Side-chain replacements in an antibody Fv against an Mrr-like N-terminal domain

The target was the restriction system protein Mrr-like N-terminal domain-containing protein from Verrucomicrobiota, possibly a single domain of it.

Target sequence: MTTLHIDSLVALGAAGDFGLPLDTLLADLRRGRHRSLAQPQCEKALRDLADRSLAAPYESELGVARWRITARGRSALAEEGVG

Starting Fv, numbered sequentially along each chain: VH: DVQLQESGPSLVKPSQTLSLTCSVTGDSVSIEYWSWIRKFPGNRLEYMGFVDENGKTYYNPSLKSRISITRDTSKNQYYLDLNSVTTEDTATYYCANGILQYWGQGTLVTVSA VL: DIVLTQSPATLSVTPGNSVSLSCRASQSIEFLLHWYQQKSHESPRLLIKYATNRASGIPSRFSGSGSGTDFTLSINSVETEDFGMYFCQQGYSANRTFGGGTKLEIK

This is the structural model for those sequences.
Amino acid sequence: MTTLHIDSLVALGAAGDFGLPLDTLLADLRRGRHRSLAQPQCEKALRDLADRSLAAPYESELGVARWRITARGRSALAEEGVG
Amino acid sequence: DVQLQESGPSLVKPSQTLSLTCSVTGDSVSIEYWSWIRKFPGNRLEYMGFVDENGKTYYNPSLKSRISITRDTSKNQYYLDLNSVTTEDTATYYCANGILQYWGQGTLVTVSA
Amino acid sequence: DIVLTQSPATLSVTPGNSVSLSCRASQSIEFLLHWYQQKSHESPRLLIKYATNRASGIPSRFSGSGSGTDFTLSINSVETEDFGMYFCQQGYSANRTFGGGTKLEIK
């Protein structure tokens, strides 16, 4: 996993079962060490994580997709030594 | 290899409850979303709902008062109950995983007097 | 509800030719669109996930593109086993919806 993948999973993990919409995740990553991150790069990172079943989209009552870490994603963070 | 198989009655009378079981092998019901989908005559697909890895459910609003999706993690099964069926509920019913990659074979359920 | 409009409803094609199938969403669904093939008396088969990613075991002649509201499934050099129904499906909202389908048939 790249640094962007790890940081994305950490942010999603901190959001718990509510998860984060894309724009909030992007903003959180930009406040950290990904200050120049563009939306297409964030989308690619999420697509990569979803393809590995480490994160998944789920739907809110407001009709905006929210991203959530999976159990497999939490295991992958543990293997990276990240809590 | 994930495998899903539907089981249950093929004929249900109007006003009764349609009850189906999905048996899952090769993955744990407790770690993913699990879905029910149906296909009406005429090739129309309808997503019915899911149960997530925390046991939370989502139901299609068109079914919301009639549908229940539950699971039994000890049997690695999840279930569909559809109450108060009519002939319009005649369809092939599928179970599938959350991203709809693994599907059961489907079971035709006919609702008739 | 997020409506997915597939066009055309029917595509007649000679094997060896290439085709494109359209799926248009009534609102942005970002990249959360999936494509399925269904042949008579079979379960749907996932072809493309997340608009662009081929599912495991899907031949490279299938490709997907698009984001937002407009999505395309392309089949290069159609083979006889490719005839059947094709559906798009959005995973953006909890009320997941399918398109009405495109029938791919031999010309």

All structures and outcomes reported here were computed, and no affinity was measured.

Round 1 changed heavy-chain Glu53 to Asp and light-chain Asn53 to Asp, leaving predicted affinity essentially unchanged. Heavy-chain Glu53, in CDR-H2, had only grazed target Arg68, whereas Asp formed a salt bridge with it and contacted target Thr70 and Ala71. Light-chain Asp53, in CDR-L2, turned packing against target Arg47 into a salt bridge but lay near target Asp51, where repulsion may have offset the gains. The starting design remained the running best.

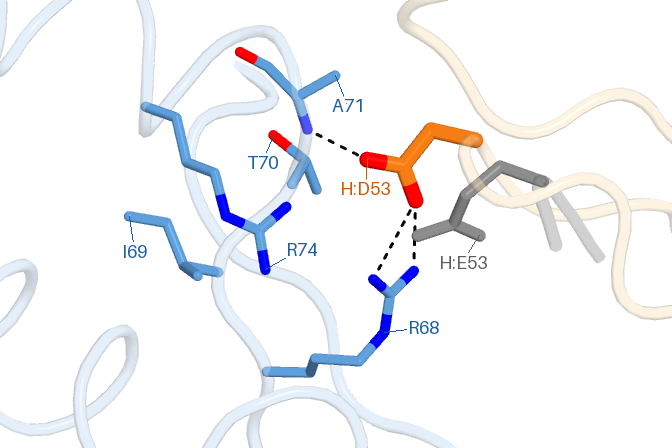
Heavy-chain Glu53 (gray) to Asp (orange), with target residues including Arg68, Thr70 and Ala71 in blue. These views use one predicted model apiece and draw its polar contacts as dashes; the description keeps to bonds found in a majority of the models.

In round 2, light-chain Phe31 to Asn and Lys49 to Tyr weakened predicted binding. Phe31 had rested against target Glu43, Arg47 and Trp67, and the framework residue Lys49 had paired with target Asp51. The variant could not be placed reliably, perhaps because it lacked both the aromatic surface and the charge pair.

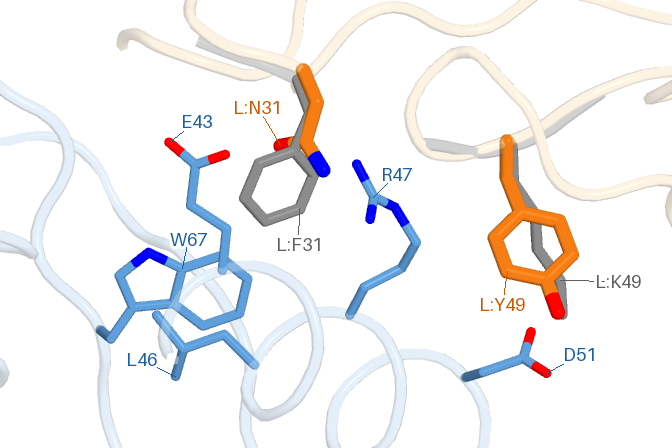
Light-chain Phe31 to Asn and Lys49 to Tyr, overlaid on the earlier pose near target Arg47, Asp51 and Trp67.

Round 3 combined heavy-chain Glu53 to Leu with light-chain Gly91 to Ser and Ser93 to Asn, and predicted affinity decreased. The glutamate had lain at the edge of target Arg68, and both CDR-L3 residues beside target Glu59. With the new pose uncertain, these modest contacts did not explain the loss.

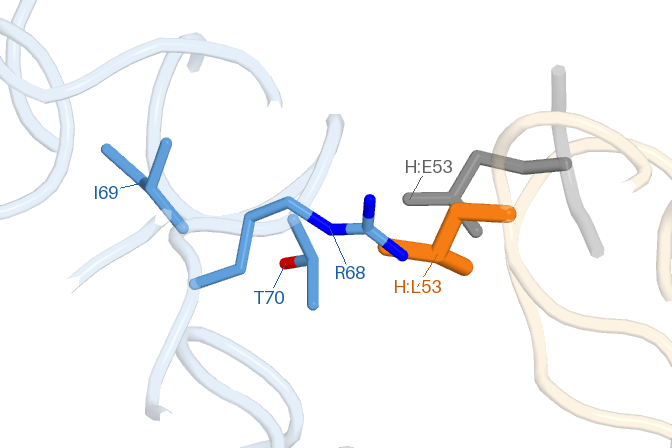
Heavy-chain Glu53 to Leu beside target Arg68, Ile69 and Thr70.

Heavy-chain Tyr33 to His and Glu53 to Ile, with light-chain Glu30 to Asp, were predicted to diminish binding in round 4. The heavy-chain residues had touched the target only lightly, while Glu30 had packed against target Leu22, which a shorter acid might not reach. No dependable pose emerged to test this.

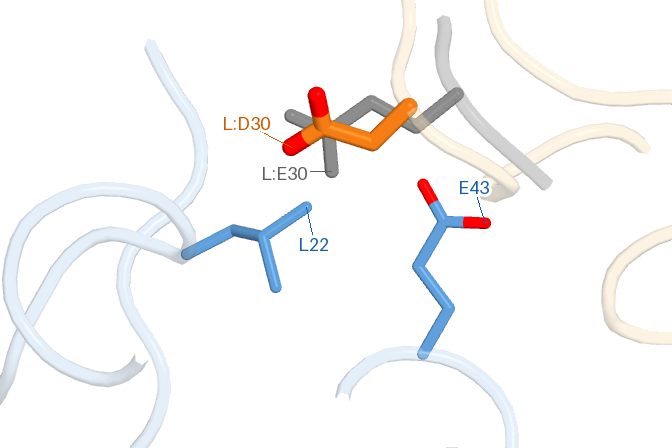
Light-chain Glu30 to Asp near target Leu22 and Glu43.

Round 5 changed heavy-chain Ile31 to Leu, Tyr33 to Phe and Leu100 to Lys, and predicted affinity increased greatly. All three positions had made little or no steady contact. In a shifted pose, Leu31 lay against target Arg72 and Phe33 against target Ala56, while heavy-chain Asp27 and Glu32 gained salt bridges to that arginine and Glu32 hydrogen-bonded to target Ser53. This new CDR-H1 anchorage plausibly outweighed the positive charge of Lys100 near target Arg72, although no single replacement could be credited. The variant became the running best.

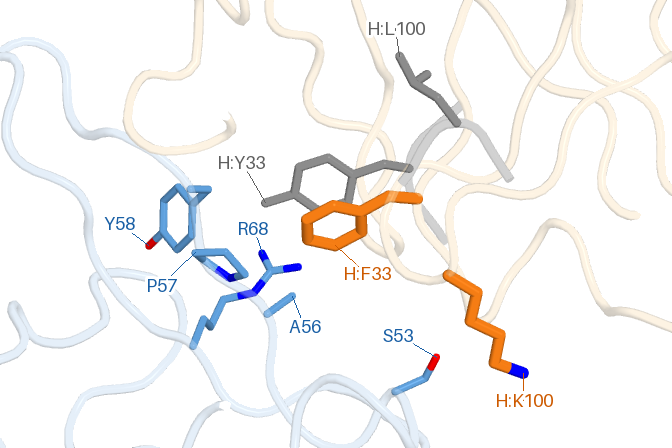
Heavy-chain Tyr33 to Phe and Leu100 to Lys, with target Ser53, Ala56 and Tyr58.

Predicted binding was much weaker in round 6, after heavy-chain Glu32 to Tyr and light-chain Asn53 to Tyr and Ser93 to His. Tyrosine could not reproduce the salt bridge from Glu32 to target Arg72, and both light-chain positions gained bulk, beside target Arg47 and Glu59 respectively. Either might have mattered, but the pose was unresolved.

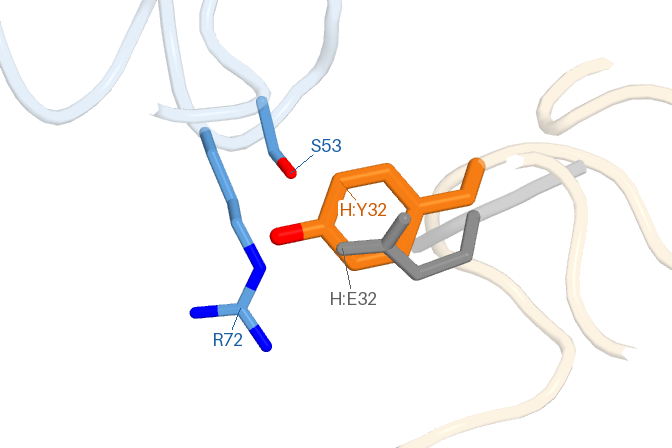
Heavy-chain Glu32 to Tyr beside target Ser53 and Arg72.

In round 7, light-chain Glu30 to Trp and Tyr50 to Asp sharply decreased predicted affinity, leaving no reliable pose. Glu30 had contacted target Leu22, and Tyr50 had covered target Arg47 and Ala50 with a backbone hydrogen bond to the arginine. Aspartate probably offered too little surface there, and tryptophan may have crowded its site.

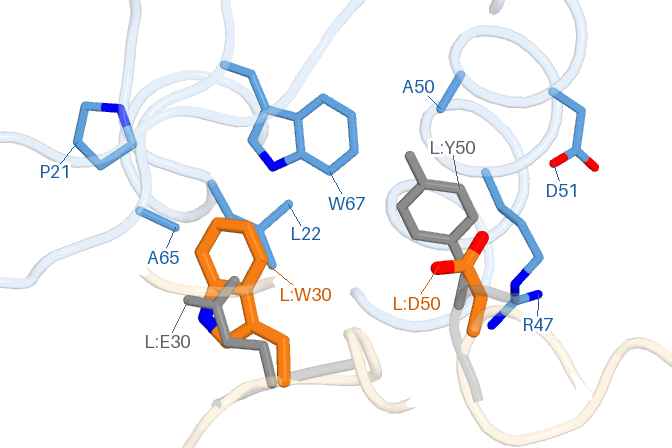
Light-chain Tyr50 to Asp and Glu30 to Trp, with target Leu22, Arg47 and Ala50.

Round 8 paired heavy-chain Glu53 to Gln with light-chain Tyr92 to Ala, which was predicted to diminish binding greatly. In the running best, Glu53 formed salt bridges with target Arg68 and Arg74, whereas neutral glutamine only skimmed the area. Alanine gave up the tyrosine's packing against target Val64 and Ala65, so both halves of the Fv lost contacts.

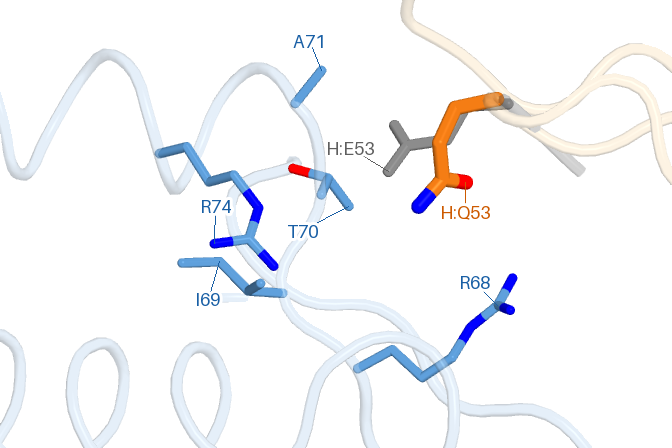
Heavy-chain Glu53 to Gln near target Arg68, Thr70 and Arg74.

Light-chain Asn53 to Asp and Ser93 to Asp were predicted to boost binding in round 9, and the variant became the running best. Asp53 converted a glancing contact with target Arg47 into packing and a salt bridge, while position 93 moved from target Glu59 to a hydrogen bond with target Ser60. These polar pairings apparently outweighed a few lost light-chain contacts, including the backbone hydrogen bond of Tyr50.

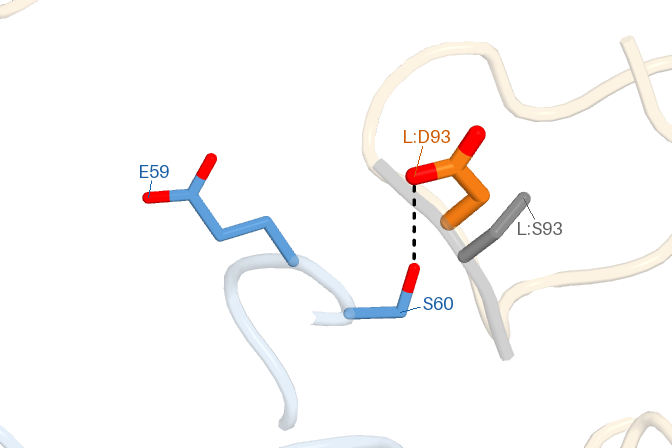
Light-chain Ser93 to Asp beside target Glu59 and Ser60.

Round 10 introduced heavy-chain Leu31 to Arg, Glu32 to Ile and Tyr58 to His, and predicted affinity fell steeply. Leu31 and Glu32 had both engaged target Arg72, whereas heavy-chain Tyr58 had been peripheral. Removing an acid and adding a base beside that arginine was probably unfavorable, though the variant's placement was uncertain.

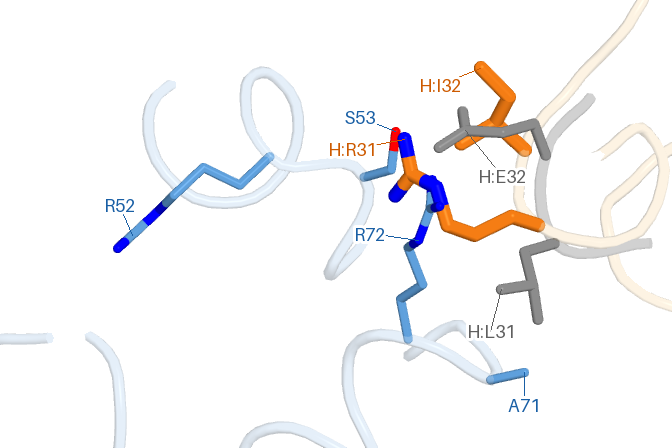
Heavy-chain Glu32 to Ile and Leu31 to Arg, overlaid on the earlier pose near target Ser53 and Arg72.

With heavy-chain Glu53 to Gln and Lys100 to Leu in round 11, predicted binding was far weaker. The pose shifted, and position 53 exchanged contacts with target Tyr58, Thr70 and Ala71 for a hydrogen bond to target Asp48. Leu100 found no steady partner, and heavy-chain Glu32 lost target Ser53 and Arg72. Relieving the like-charge contact between Lys100 and target Arg72 evidently did not compensate.

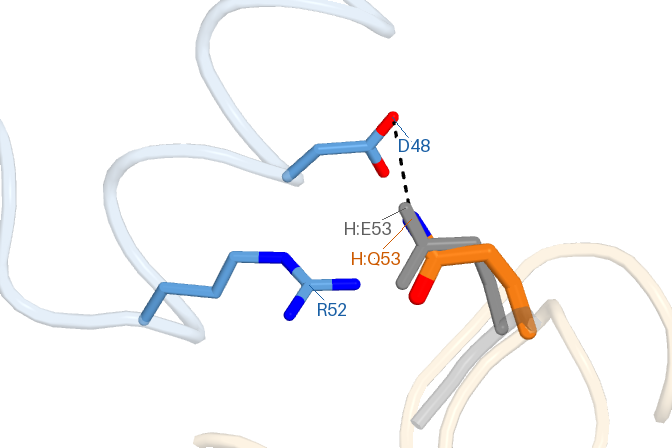
Heavy-chain Glu53 to Gln near target Asp48 and Arg52, with the old binder overlaid on the new pose.

In round 12, heavy-chain Glu53 to Asp and light-chain Arg96 to Pro greatly decreased predicted affinity. Asp53 traded contact with target Tyr58 for a salt bridge to target Arg68. Proline could not supply the hydrogen bonds that Arg96 had made to the backbone of target Pro57 and Tyr58, and nearby heavy-chain packing also lapsed. Since the aspartate had been tolerated in round 1, proline was the likelier cause.

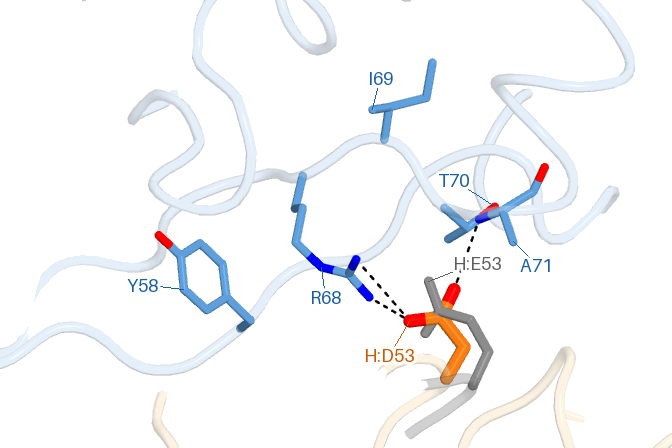
Heavy-chain Glu53 to Asp among target Tyr58, Arg68, Thr70 and Ala71.

Round 13 changed heavy-chain Glu53 to Asp and Ile99 to Leu, along with light-chain Gly91 to Leu, and predicted binding was weaker. Asp53 again paired with target Arg68, but Leu99 lost the close fit of isoleucine against target Ala50, Ser53 and Ala56, suggesting that branching mattered at this CDR-H3 site. Leu91 only brushed target Pro57, as glycine had, while light-chain Tyr92 and Arg96 each lost a hydrogen bond.

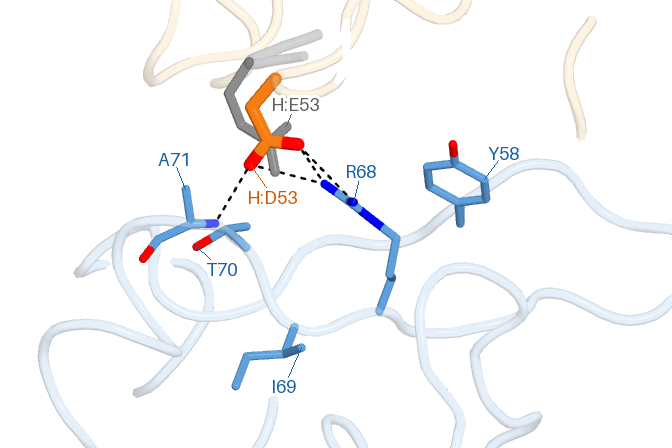
Heavy-chain Glu53 to Asp, shown with target Arg68, Thr70 and Ala71.

Heavy-chain Ser28 to Asn and Phe33 to Val decreased predicted affinity in round 14. Position 28 remained marginal to target Arg72. Phenylalanine had spanned target Ala56 and Tyr58, whereas the smaller valine reached only the tyrosine. Heavy-chain Glu32 also lost its hydrogen bond to target Ser53, and new packing around target Tyr58 apparently did not make up the difference.

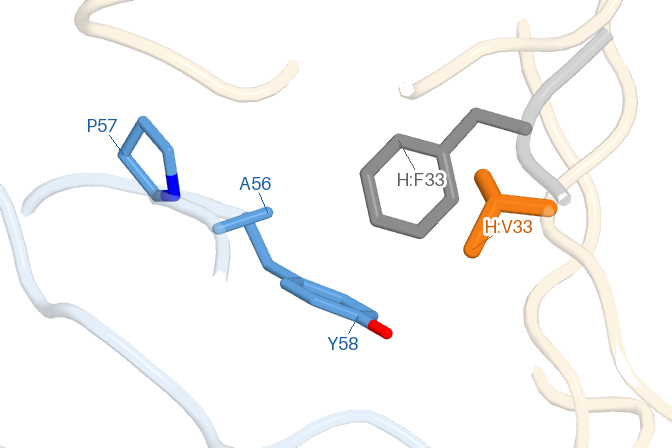
Heavy-chain Phe33 to Val beside target Ala56, Pro57 and Tyr58.

In round 15, heavy-chain Glu53 to Trp and light-chain Phe31 to Ser were predicted to diminish binding severely. A bulky ring displaced the acid that had hydrogen-bonded to target Tyr58 and Ala71, and a small polar group replaced the ring against target Arg47 and Trp67. Without a trustworthy pose, the two effects could not be separated.

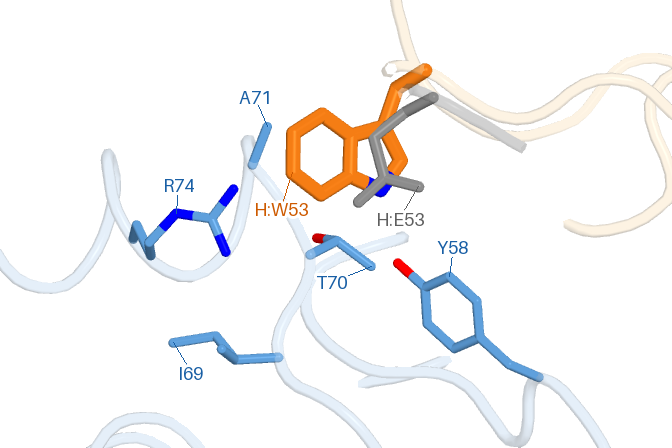
Heavy-chain Glu53 to Trp, overlaid on the earlier pose near target Tyr58, Thr70 and Ala71.

Round 16 made light-chain Leu32 to Lys and Gly91 to Asn, and predicted affinity dropped markedly. Leu32 had packed against target Pro57 and Trp67, with Gly91 just touching the proline. This nonpolar patch probably suited charged or polar groups poorly, although the variant's pose was indeterminate.

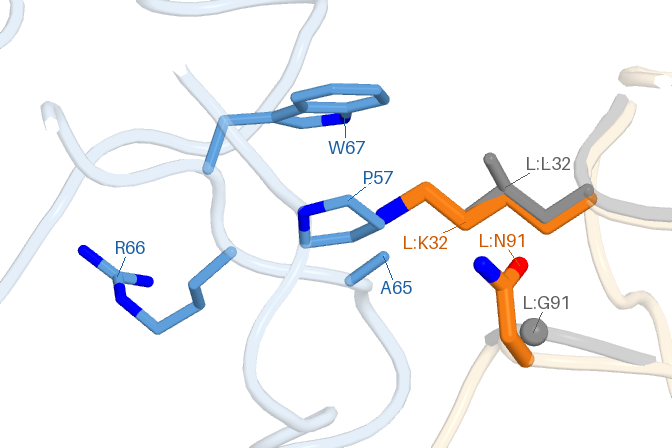
Light-chain Leu32 to Lys and Gly91 to Asn, overlaid on the earlier pose near target Pro57 and Trp67.

After heavy-chain Leu31 to Phe and light-chain Glu30 to Ile in round 17, predicted binding was much weaker and the pose unreliable. Phenylalanine may have fitted less well than leucine against target Arg72, and the isoleucine side chain could not replace the glutamate's hydrogen bond to the backbone of target Ala65.

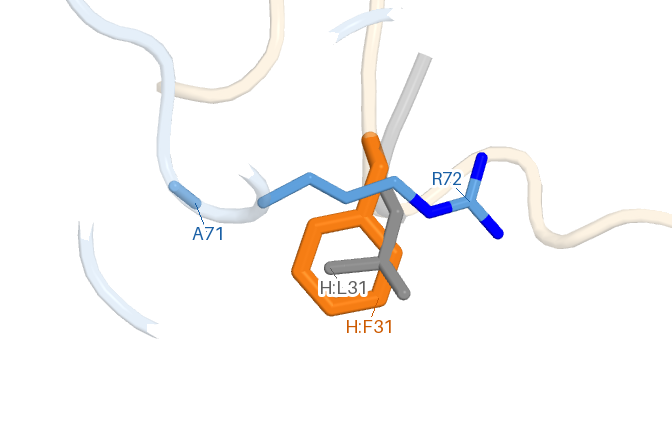
Heavy-chain Leu31 to Phe, overlaid on the earlier pose near target Ala71 and Arg72.

Round 18 combined heavy-chain Glu53 to Asp with Lys100 to Arg, and predicted affinity increased. Asp53 gave up target Tyr58 for a salt bridge to target Arg68, keeping its contacts with target Thr70 and Ala71. Arg100, like lysine, lay near target Arg72, but it also packed against target Asp51 and hydrogen-bonded to target Ser53, plausibly aided by its longer reach and broad guanidinium group. Both replacements entered the running best, their separate contributions unresolved.

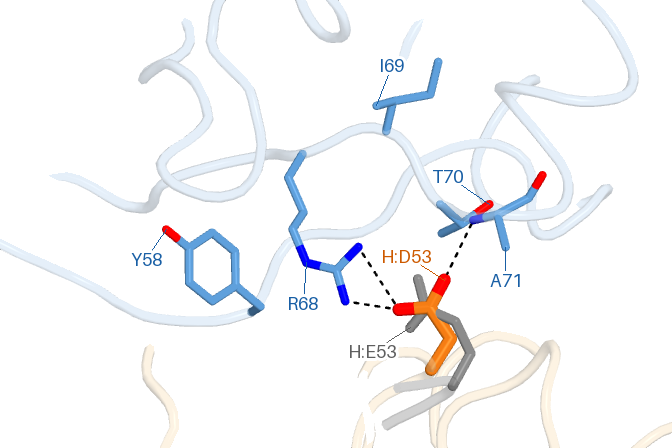
Heavy-chain Glu53 to Asp, with target Tyr58, Arg68, Thr70 and Ala71.

The round 18 design was the best overall, with a confidently modelled interface and far stronger predicted binding than the start. It carried heavy-chain Leu31, Phe33, Asp53 and Arg100 and light-chain Asp53 and Asp93.

Final sequence: VH: DVQLQESGPSLVKPSQTLSLTCSVTGDSVSLEFWSWIRKFPGNRLEYMGFVDDNGKTYYNPSLKSRISITRDTSKNQYYLDLNSVTTEDTATYYCANGIRQYWGQGTLVTVSA VL: DIVLTQSPATLSVTPGNSVSLSCRASQSIEFLLHWYQQKSHESPRLLIKYATDRASGIPSRFSGSGSGTDFTLSINSVETEDFGMYFCQQGYDANRTFGGGTKLEIK

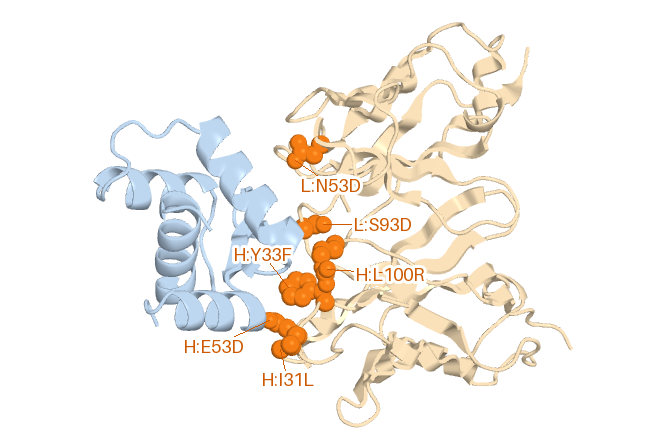
The final complex, with the target pale blue, the binder pale orange and side chains differing from the start as orange spheres.

Although replacements were always tested in groups, the predictions favored acids facing the target's arginines: heavy-chain Asp27 and Glu32 at Arg72, heavy-chain Asp52 and Asp53 at Arg68, and light-chain Asp53 at Arg47. Target Asp51 was met by two bases, light-chain Lys49 and heavy-chain Arg100. Hydrogen bonds from light-chain Glu30, Tyr92 and Arg96 engaged the target backbone at and between Pro57 and Ala65.

The favored packing residues were heavy-chain Leu31 on target Arg72, Phe33 across target Ala56 and Tyr58, and Ile99 by target Ala50, together with light-chain Phe31 and Leu32 on target Trp67, Tyr50 on target Arg47 and Tyr92 on target Val64. The predictions argued against combinations that removed the acid at heavy-chain position 32 or 53, shrank the contacting aromatic residues, put a charge at light-chain position 32, enlarged light-chain Gly91 or replaced light-chain Arg96 with proline.